# Design review: a nanobody against a HindI endonuclease subunit-like domain

The starting design is a nanobody (VHH) that sits against a largely helical surface, using all three complementarity-determining regions (CDRs) and part of its framework. Its target is a bacterial type I restriction enzyme HindI endonuclease subunit-like C-terminal domain-containing protein, possibly a single domain of it. All structures and outcomes here are computed predictions, not measurements.

Target sequence: MENGMVMEENAFYDALASHDTAEHVLGDDTLKIIAHELTQSIKENMSIDWNLCESARAKMRVIVRRLLKKYGYPPEISKQAVETVIEQAELMSEQLAMEL

Starting design: QLQLVESGGGLVQPGGSLRLSCEASGFTFDIILSAWYRQAPGKQRELVAFIVDTGNTRVADSVKGRFTISRDNAKNTVYLQMNSLRPEDTAIYYCAKNSPGYYYPPPWYWGKGTPVTVSS

Here is the predicted structure of the unmutated complex.
């Protein structure tokens, strides 16, 4: 556990911070806030089978995109960031399924 | 004009408690994020805690278990409850708010700060 973030938050933070533009424009603190909010929103909207259904994945992309826009994440790199966040959410879903 | 007024700071002994308040007034737009930052002399300003419009909160690791952020929307006030205070918590504490959506990058609004001194 690093920076006071849970392991899932660190993965979302890394996805958001992968472009220097994001950290330069928003700063580290804002990226941590976004990562925290992504973690909470994904957990609230995740079901056991969400990553197996295309319509459920499409819903999750909308949630992620709206949250990034809400906090002012740079729009020119948002498309790539959304896909990376969805990949991390799939890994989180697989980890939760293994723990059941 | 949006105004943020912090209060509740002061001098306290180690192990003591303080409750900081940040009262917001004069705003005409939605505030999404409320946060407490602190800055000790010679150090960078650091995030202490935040609360978002959905009610989700987080505190920095250095204060986890000791500080709690909360709000009273009826009073337009955000609180920082600080327990088990340590000398390293000595800093000027700032209330900060963000209203994203209209400008890129989104504007931050800052209070003038309230000093907290923890010393034996």
């Amino acid at each position: 556990m690093e920076n006071g973030m849970v392991m899932e938050e660190n993965a979302f933070y890394d996805a958001l911070a992968s472009h220097d533009t994001a950290e330069h424009v928003l700063g580290d603190d804002t990226l941590k806030i976004i990562a925290h909010e992504l973690t909470q929103s994904i957990k609230e909207n995740m079901s056991i089978d969400w990553n197996l259904c295309e319509s459920a994945r499409a819903k999750m992309r909308v949630i992620v995109r709206r949250l990034l826009k809400k906090y002012g994440y740079p729009p020119e790199i948002s498309k790539q960031a959304v896909e990376t966040v969805i990949e991390q959410a799939e890994l989180m879903s697989e980890q939760l399924a293994m723990e059941l | 004009q949006l105004q943020l007024v912090e209060s509740g700071g002061g001098l306290v002994q180690p192990g003591g408690s303080l409750r900081l308040s940040c009262e917001a007034s004069g705003f005409t737009f939605d505030i999404i994020l409320s946060a407490w930052y602190r800055q000790a002399p010679g150090k960078q300003r650091e995030l202490v805690a935040f609360i978002v419009d959905t009610g989700n909160t987080r505190v920095a690791d250095s204060v986890k278990g000791r500080f709690t952020i909360s709000r009273d929307n009826a009073k337009n006030t955000v609180y920082l409850q600080m327990n088990s205070l340590r000398p390293e918590d000595t800093a000027i504490y700032y209330c900060a708010k963000n209203s994203p959506g209209y400008y890129y990058p989104p504007p931050w609004y800052w209070g003038k700060g309230t000093p907290v001194t923890v010393s034996s």

Numbering runs sequentially along each chain and follows no antibody scheme. Mutations always refer to the binder.

Binder Leu33, Leu47 and Phe50 gather around target Ile33. In CDR2, Val52 rests against target Glu37 and Tyr71, Asn56 hydrogen-bonds to that glutamate, and Asp53 and Arg58 form salt bridges with target Lys70 and Glu9, respectively. Binder Ile32 and Pro100 both lie against target Lys70 and Tyr71, while CDR3 residues 104 to 106 cover target Val25 and the region around Gly72.

## Round 1: p.Phe50Ser + p.Tyr104His + p.Trp108His

This triple mutation scores far below the starting design. Beforehand, Phe50 in CDR2 contacts target Ile33 and His36, Tyr104 spans target Val25, Gly72, Pro74 and Pro75, and Trp108 grazes target Thr30. The variant cannot be placed reliably. Lost nonpolar surface is a plausible cause, but no single mutation can be blamed.

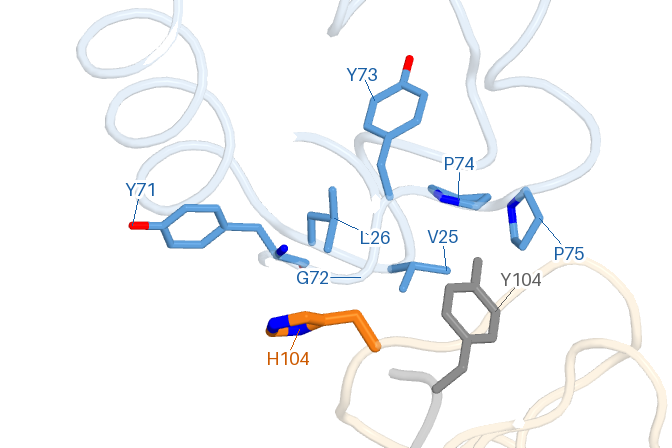
p.Tyr104His near target Val25, Gly72, Pro74 and Pro75, with the old side chain gray, the new one orange and target residues blue. Throughout, dashed lines are the polar contacts of just the one model drawn; the discussion ignores those that don't recur across predictions.

## Round 2: p.Asn56Asp + p.Arg58Lys + p.Pro100Tyr

These mutations are predicted to destabilize the starting complex severely. With no dependable pose, the reasons are conjecture: aspartate may repel target Glu37 where asparagine offers a hydrogen bond, lysine may reach target Glu9 less well than arginine, and tyrosine may crowd target Lys70 and Tyr71.

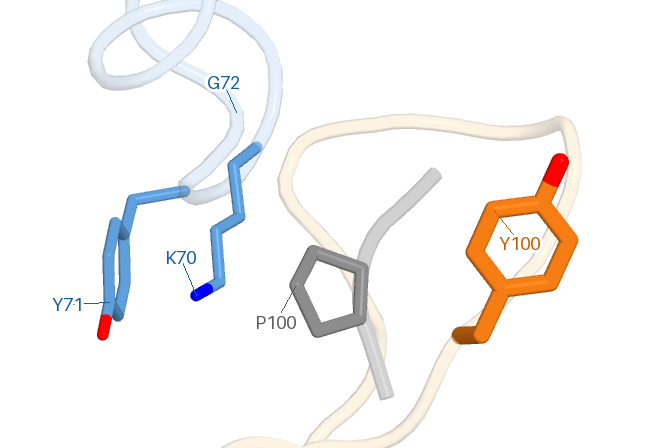
p.Pro100Tyr laid onto the earlier pose, beside target Lys70, Tyr71 and Gly72.

## Round 3: p.Arg58Ser

Alone, p.Arg58Ser scores below the start, which remains the running best. The CDR2 arginine pairs with target Glu9 and leans on target His36. A short, neutral serine cannot supply that salt bridge, which may matter in this background, although the variant's placement is uncertain.

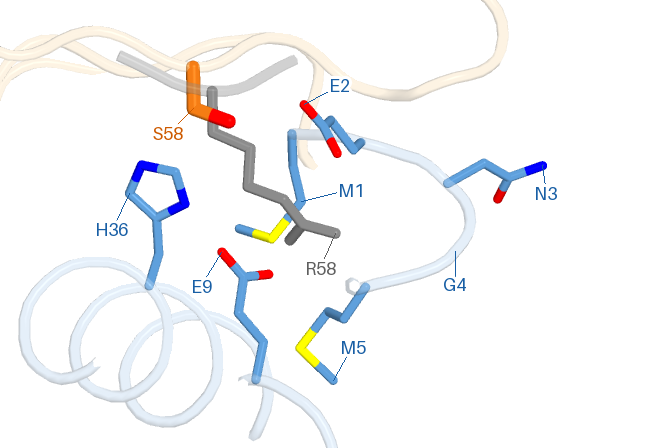
p.Arg58Ser with target Glu9, His36 and the target's N-terminal residues.

## Round 4: p.Val52Thr + p.Arg58Ser + p.Tyr104Gly

This combination scores above the start and becomes the running best. The binder shifts its pose. Thr52, similar in shape to valine but bearing a hydroxyl, hydrogen-bonds to target Glu37, as Thr54 now does too, although Asp53 comes close to the same negative charge. Ser58 only brushes target Met1 and His36, and Gly104 keeps just a light touch on target Gly72. Binder Pro106 moves from target Gly72 to Tyr71, and Pro100 eases off target Lys70.

The Arg58 salt bridge is evidently dispensable here. Better hydrogen bonding around target Glu37 may explain the gain, but removing the bulky Tyr104 could also let the binder settle differently.

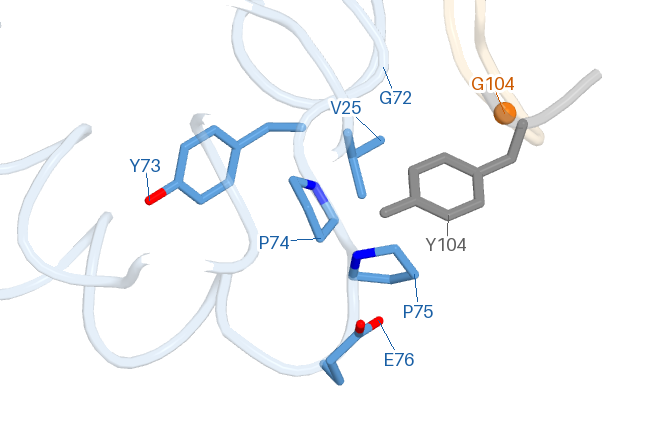
p.Tyr104Gly beside target Val25 and Gly72 through Glu76.

## Round 5: p.Leu33Val + p.Gly104Ala

The pair is predicted to stabilize the complex further, and both mutations are carried forward. In CDR1, Val33 retains leucine's contact with target Ile33 and adds target Tyr71. Ala104, like glycine, merely skims target Gly72. Binder Asn56 now packs against target Glu37 and Trp108 against target Ile33, while Pro106 loosens from target Tyr71. The shorter valine may let the nonpolar surfaces fit more closely, though its effect is not isolated.

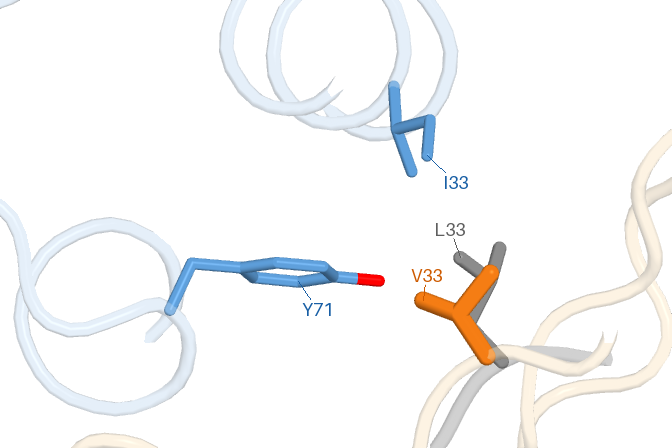
p.Leu33Val with target Ile33 and Tyr71.

## Round 6: p.Gly101Ala

With p.Gly101Ala, the design scores level with the running best, so glycine stays. Its backbone hydrogen bond to the backbone of target Lys70 gives way to glancing contacts with target Lys69 and Lys70, suggesting that this CDR3 bond is not decisive.

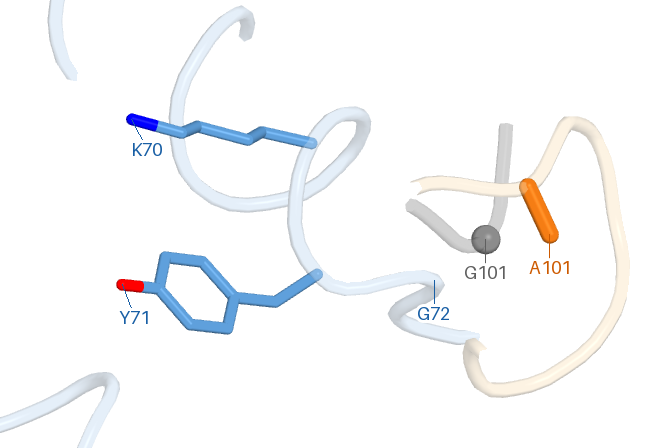
p.Gly101Ala near target Lys70, Tyr71 and Gly72.

## Round 7: p.Ser58Thr

The p.Ser58Thr variant scores far below the running best. Both serine and threonine rest against target His36, so the contacts do not explain why one added methyl group costs so much.

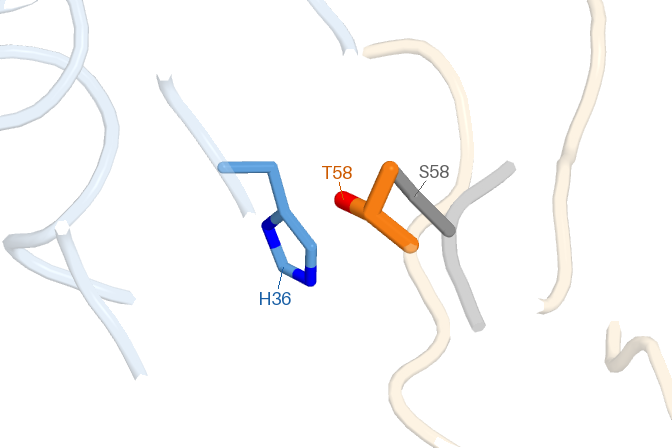
p.Ser58Thr beside target His36.

## Round 8: p.Ile32Asp + p.Trp108Asn

Together these are predicted to destabilize the complex greatly. In the running best, Ile32 lies against target Lys70 and Tyr71, and Trp108 covers target Ile33. The variant has no trustworthy pose, but small polar side chains probably replace this hydrophobic packing poorly.

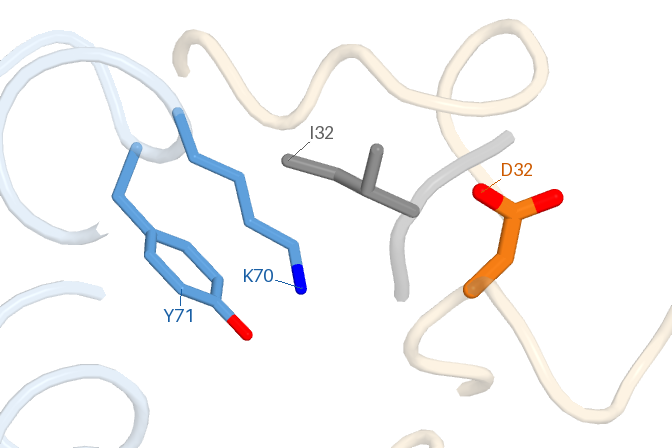
p.Ile32Asp with target Lys70 and Tyr71.

## Round 9: p.Asn56Asp + p.Tyr103Phe + p.Pro106Thr

This set falls far below the running best. Asp56 puts a negative charge beside target Glu37 in place of a hydrogen bond, and Thr52 and Thr54 lose their bonds to it as well. In CDR3, residue 103 leaves target Pro75, residue 106 loses its light contacts, and Pro105 leaves target Val25, though Pro100 gains target Tyr71. Repulsion at the glutamate is a likely contributor, alongside the loosened CDR3.

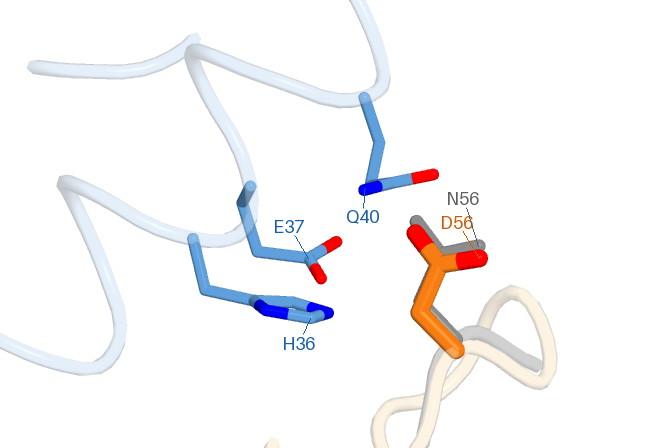
p.Asn56Asp among target His36, Glu37 and Gln40.

## Round 10: p.Asn98Met

The single mutation p.Asn98Met scores above the running best and is kept. Asn98 in CDR3 has no consistent target partner, whereas methionine reaches target Thr30 and Tyr71. Binder Pro106 also regains its packing against that tyrosine. A longer, flexible, nonpolar side chain seems to fill unused space and extend the hydrophobic patch.

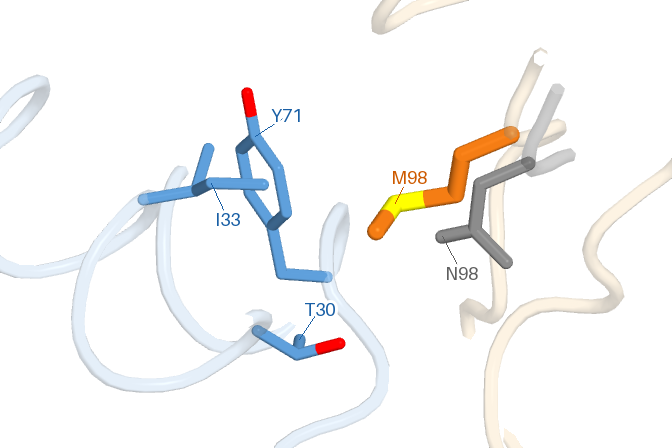
p.Asn98Met with target Thr30, Ile33 and Tyr71.

## Round 11: p.Ile32Glu

Here p.Ile32Glu is predicted to destabilize the complex sharply. Glutamate keeps contact with target Lys70 and forms a salt bridge to it, but gives up target Tyr71, while binder Met98 loses target Thr30. The new charge pair apparently cannot repay the lost nonpolar packing, perhaps because a carboxylate is costly to remove from water.

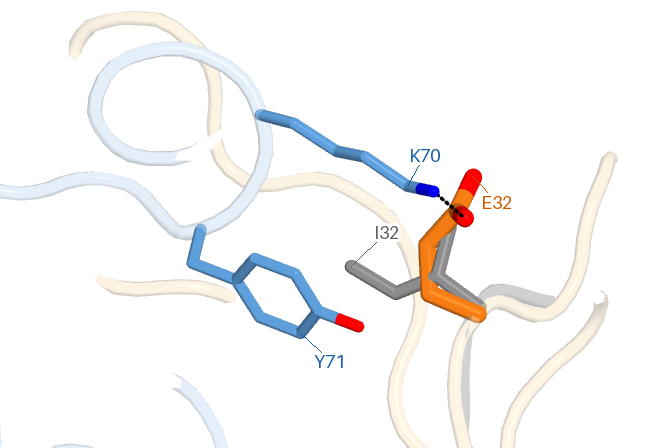
p.Ile32Glu beside target Lys70 and Tyr71.

## Round 12: p.Tyr103Arg

The p.Tyr103Arg variant scores about the same as the running best and is not adopted. By now Tyr103 lies against target Lys69 and hydrogen-bonds to it. Arginine finds no lasting contact, and binder Asp53 approaches target Glu37. The tyrosine's contacts therefore appear to contribute little.

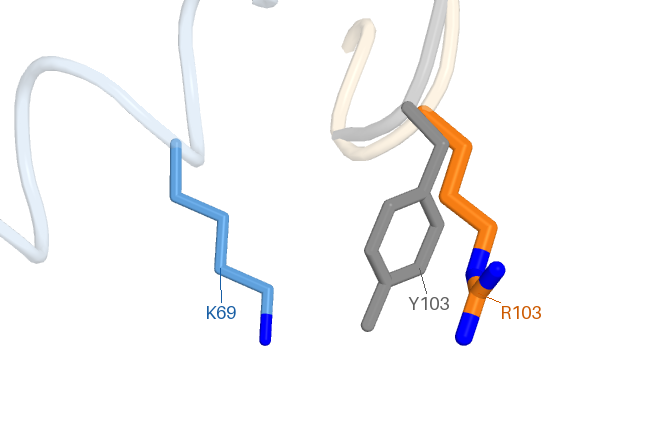
p.Tyr103Arg near target Lys69.

## Round 13: p.Pro105Ser

Predicted stability is essentially unchanged by p.Pro105Ser, and proline is retained. Serine trades packing against target Val25 for a hydrogen bond to that residue's backbone, which may be a roughly even exchange.

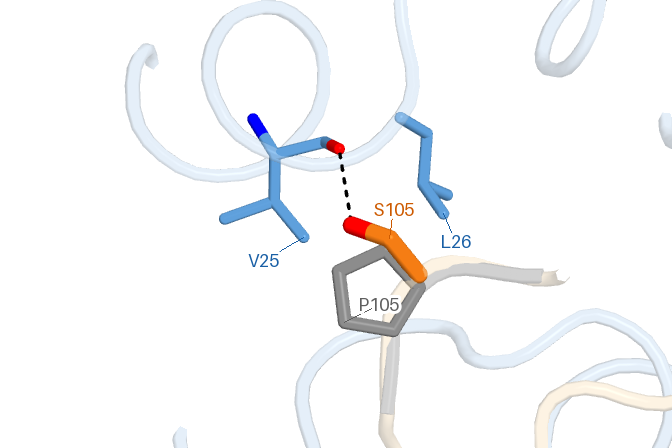
p.Pro105Ser with target Val25 and Leu26.

## Round 14: p.Ile32His + p.Thr52Lys + p.Tyr103Asp

This trio scores far below the running best. It replaces the side chains that meet target Lys70 and Tyr71, Glu37, and Lys69, respectively, and no reliable pose results. Lys52 and Asp103 look complementary to nearby target charges, but charge matching also needs suitable geometry. Lysine may be too long for threonine's place, and histidine too polar for isoleucine's.

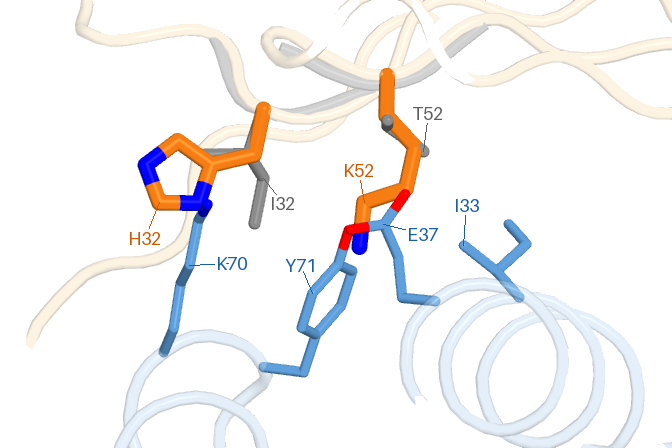
p.Thr52Lys and p.Ile32His laid onto the earlier pose, with target Ile33, Glu37, Lys70 and Tyr71.

## Round 15: p.Thr57Ser

On its own, p.Thr57Ser scores on a par with the running best, which stands. This CDR2 residue hydrogen-bonds to target His36 through its backbone, and serine preserves the bond. Binder Asp53 moves near target Glu37 with no evident net cost.

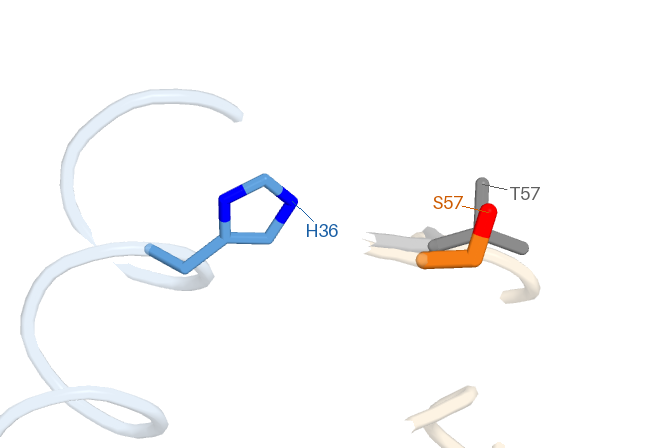
p.Thr57Ser beside target His36.

## Round 16: p.Thr57Asn + p.Gly101Ser + p.Pro106Asp

These three are predicted to destabilize the complex. Asn57 keeps the backbone bond to target His36, although Ser58 loses its packing there and Asp53 nears target Glu37. Ser101 lacks glycine's backbone bond to target Lys70, Asp106 abandons proline's contacts with target Leu26 and Tyr71, and Tyr102 loses its backbone bond and packing with target Lys69. The combined loss along CDR3 is a likely explanation.

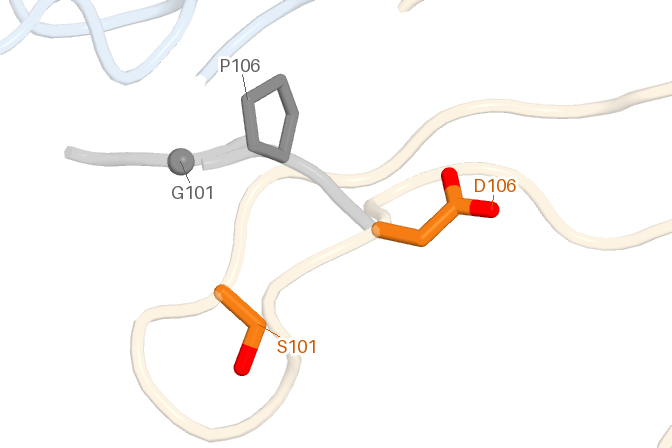
p.Pro106Asp and p.Gly101Ser, with the old binder laid onto the new pose and no target residue close enough to draw.

## Round 17: p.Ile32Thr + p.Thr57Ile + p.Pro100Gly

This variant scores below the running best. Thr32 holds target Lys70 but not Tyr71, Ile57 keeps its backbone bond, and Gly100, like proline, only grazes target Lys70. Binder Met98 loses target Thr30, and Tyr102 loses its backbone bond to target Lys69 and its packing against target Lys70. The resemblance to round 11 points toward position 32, though a more flexible CDR3 could contribute.

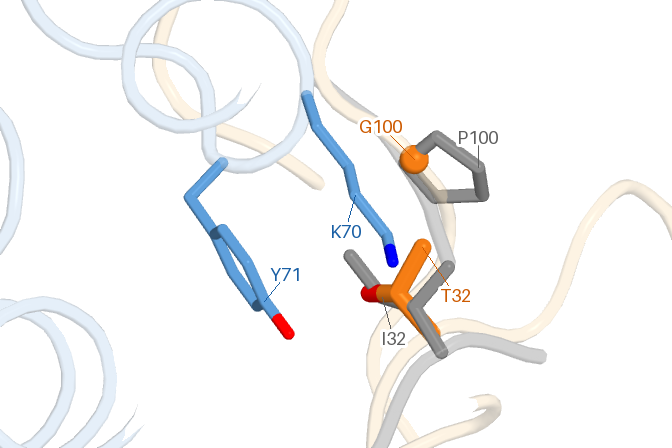
p.Ile32Thr and p.Pro100Gly near target Lys70 and Tyr71.

## Round 18: p.Thr57Leu

The p.Thr57Leu design roughly matches the running best and is set aside. The backbone bond to target His36 persists, and binder Asp53 again approaches target Glu37. Tolerance of both serine and leucine suggests that position 57 works mainly through its backbone.

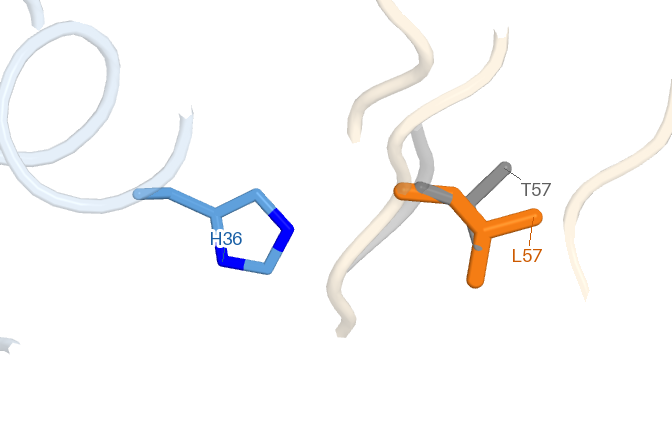
p.Thr57Leu with target His36.

## Round 19: p.Phe50Met + p.Thr57Val

The two mutations are predicted to destabilize the complex and are not kept. Met50 still contacts target Ile33 and His36, and Val57 retains the backbone bond, but framework Leu47 loses target Asp29 and binder Asp53 nears target Glu37. Given the tolerance at position 57, losing the flat, rigid phenyl ring is the likelier cause, though neither mutation is tested alone.

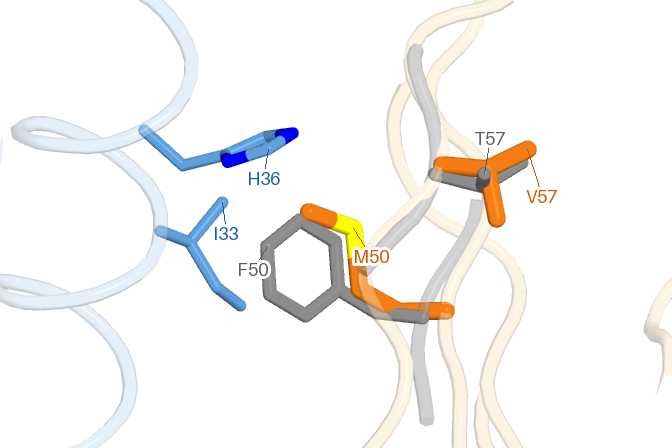
p.Phe50Met and p.Thr57Val beside target Ile33 and His36.

## Final design: p.Leu33Val + p.Val52Thr + p.Arg58Ser + p.Asn98Met + p.Tyr104Ala

The round 10 variant ranks highest in the series. It scores far above the start, and its interface is predicted with confidence.

Final sequence: QLQLVESGGGLVQPGGSLRLSCEASGFTFDIIVSAWYRQAPGKQRELVAFITDTGNTSVADSVKGRFTISRDNAKNTVYLQMNSLRPEDTAIYYCAKMSPGYYAPPPWYWGKGTPVTVSS

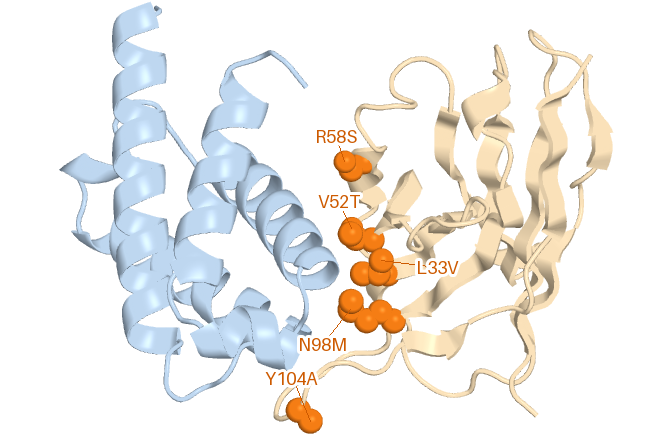
The whole final complex, with the target pale blue, the binder pale orange and side chains that differ from the start as orange spheres.

## What this target wants from a binder

The predictions favor nonpolar cover over target Ile33 and Tyr71. The binder supplies it with branched Ile32 and Val33, aromatic Phe50 and Trp108, Pro106, and Met98, the only improvement isolated by a single mutation. Every variant with a polar or charged residue at position 32 scores lower, even one that gains a salt bridge.

Around target Glu37, they favor compact, neutral hydrogen-bond donors: binder Thr52, Thr54 and Asn56. Aspartate at 56 and lysine at 52 are best avoided, though each appears only alongside other mutations. In the final pose, binder Asp53 pairs with target Lys70, and framework Tyr37 hydrogen-bonds to target Asp29. Beside target His36, serine is strongly preferred to threonine at binder position 58.

Binder positions 57, 101, 103 and 105 tolerate the single substitutions tried. Even so, the predictions favor keeping CDR3 seated, since variants that shed several of its contacts at once score lower.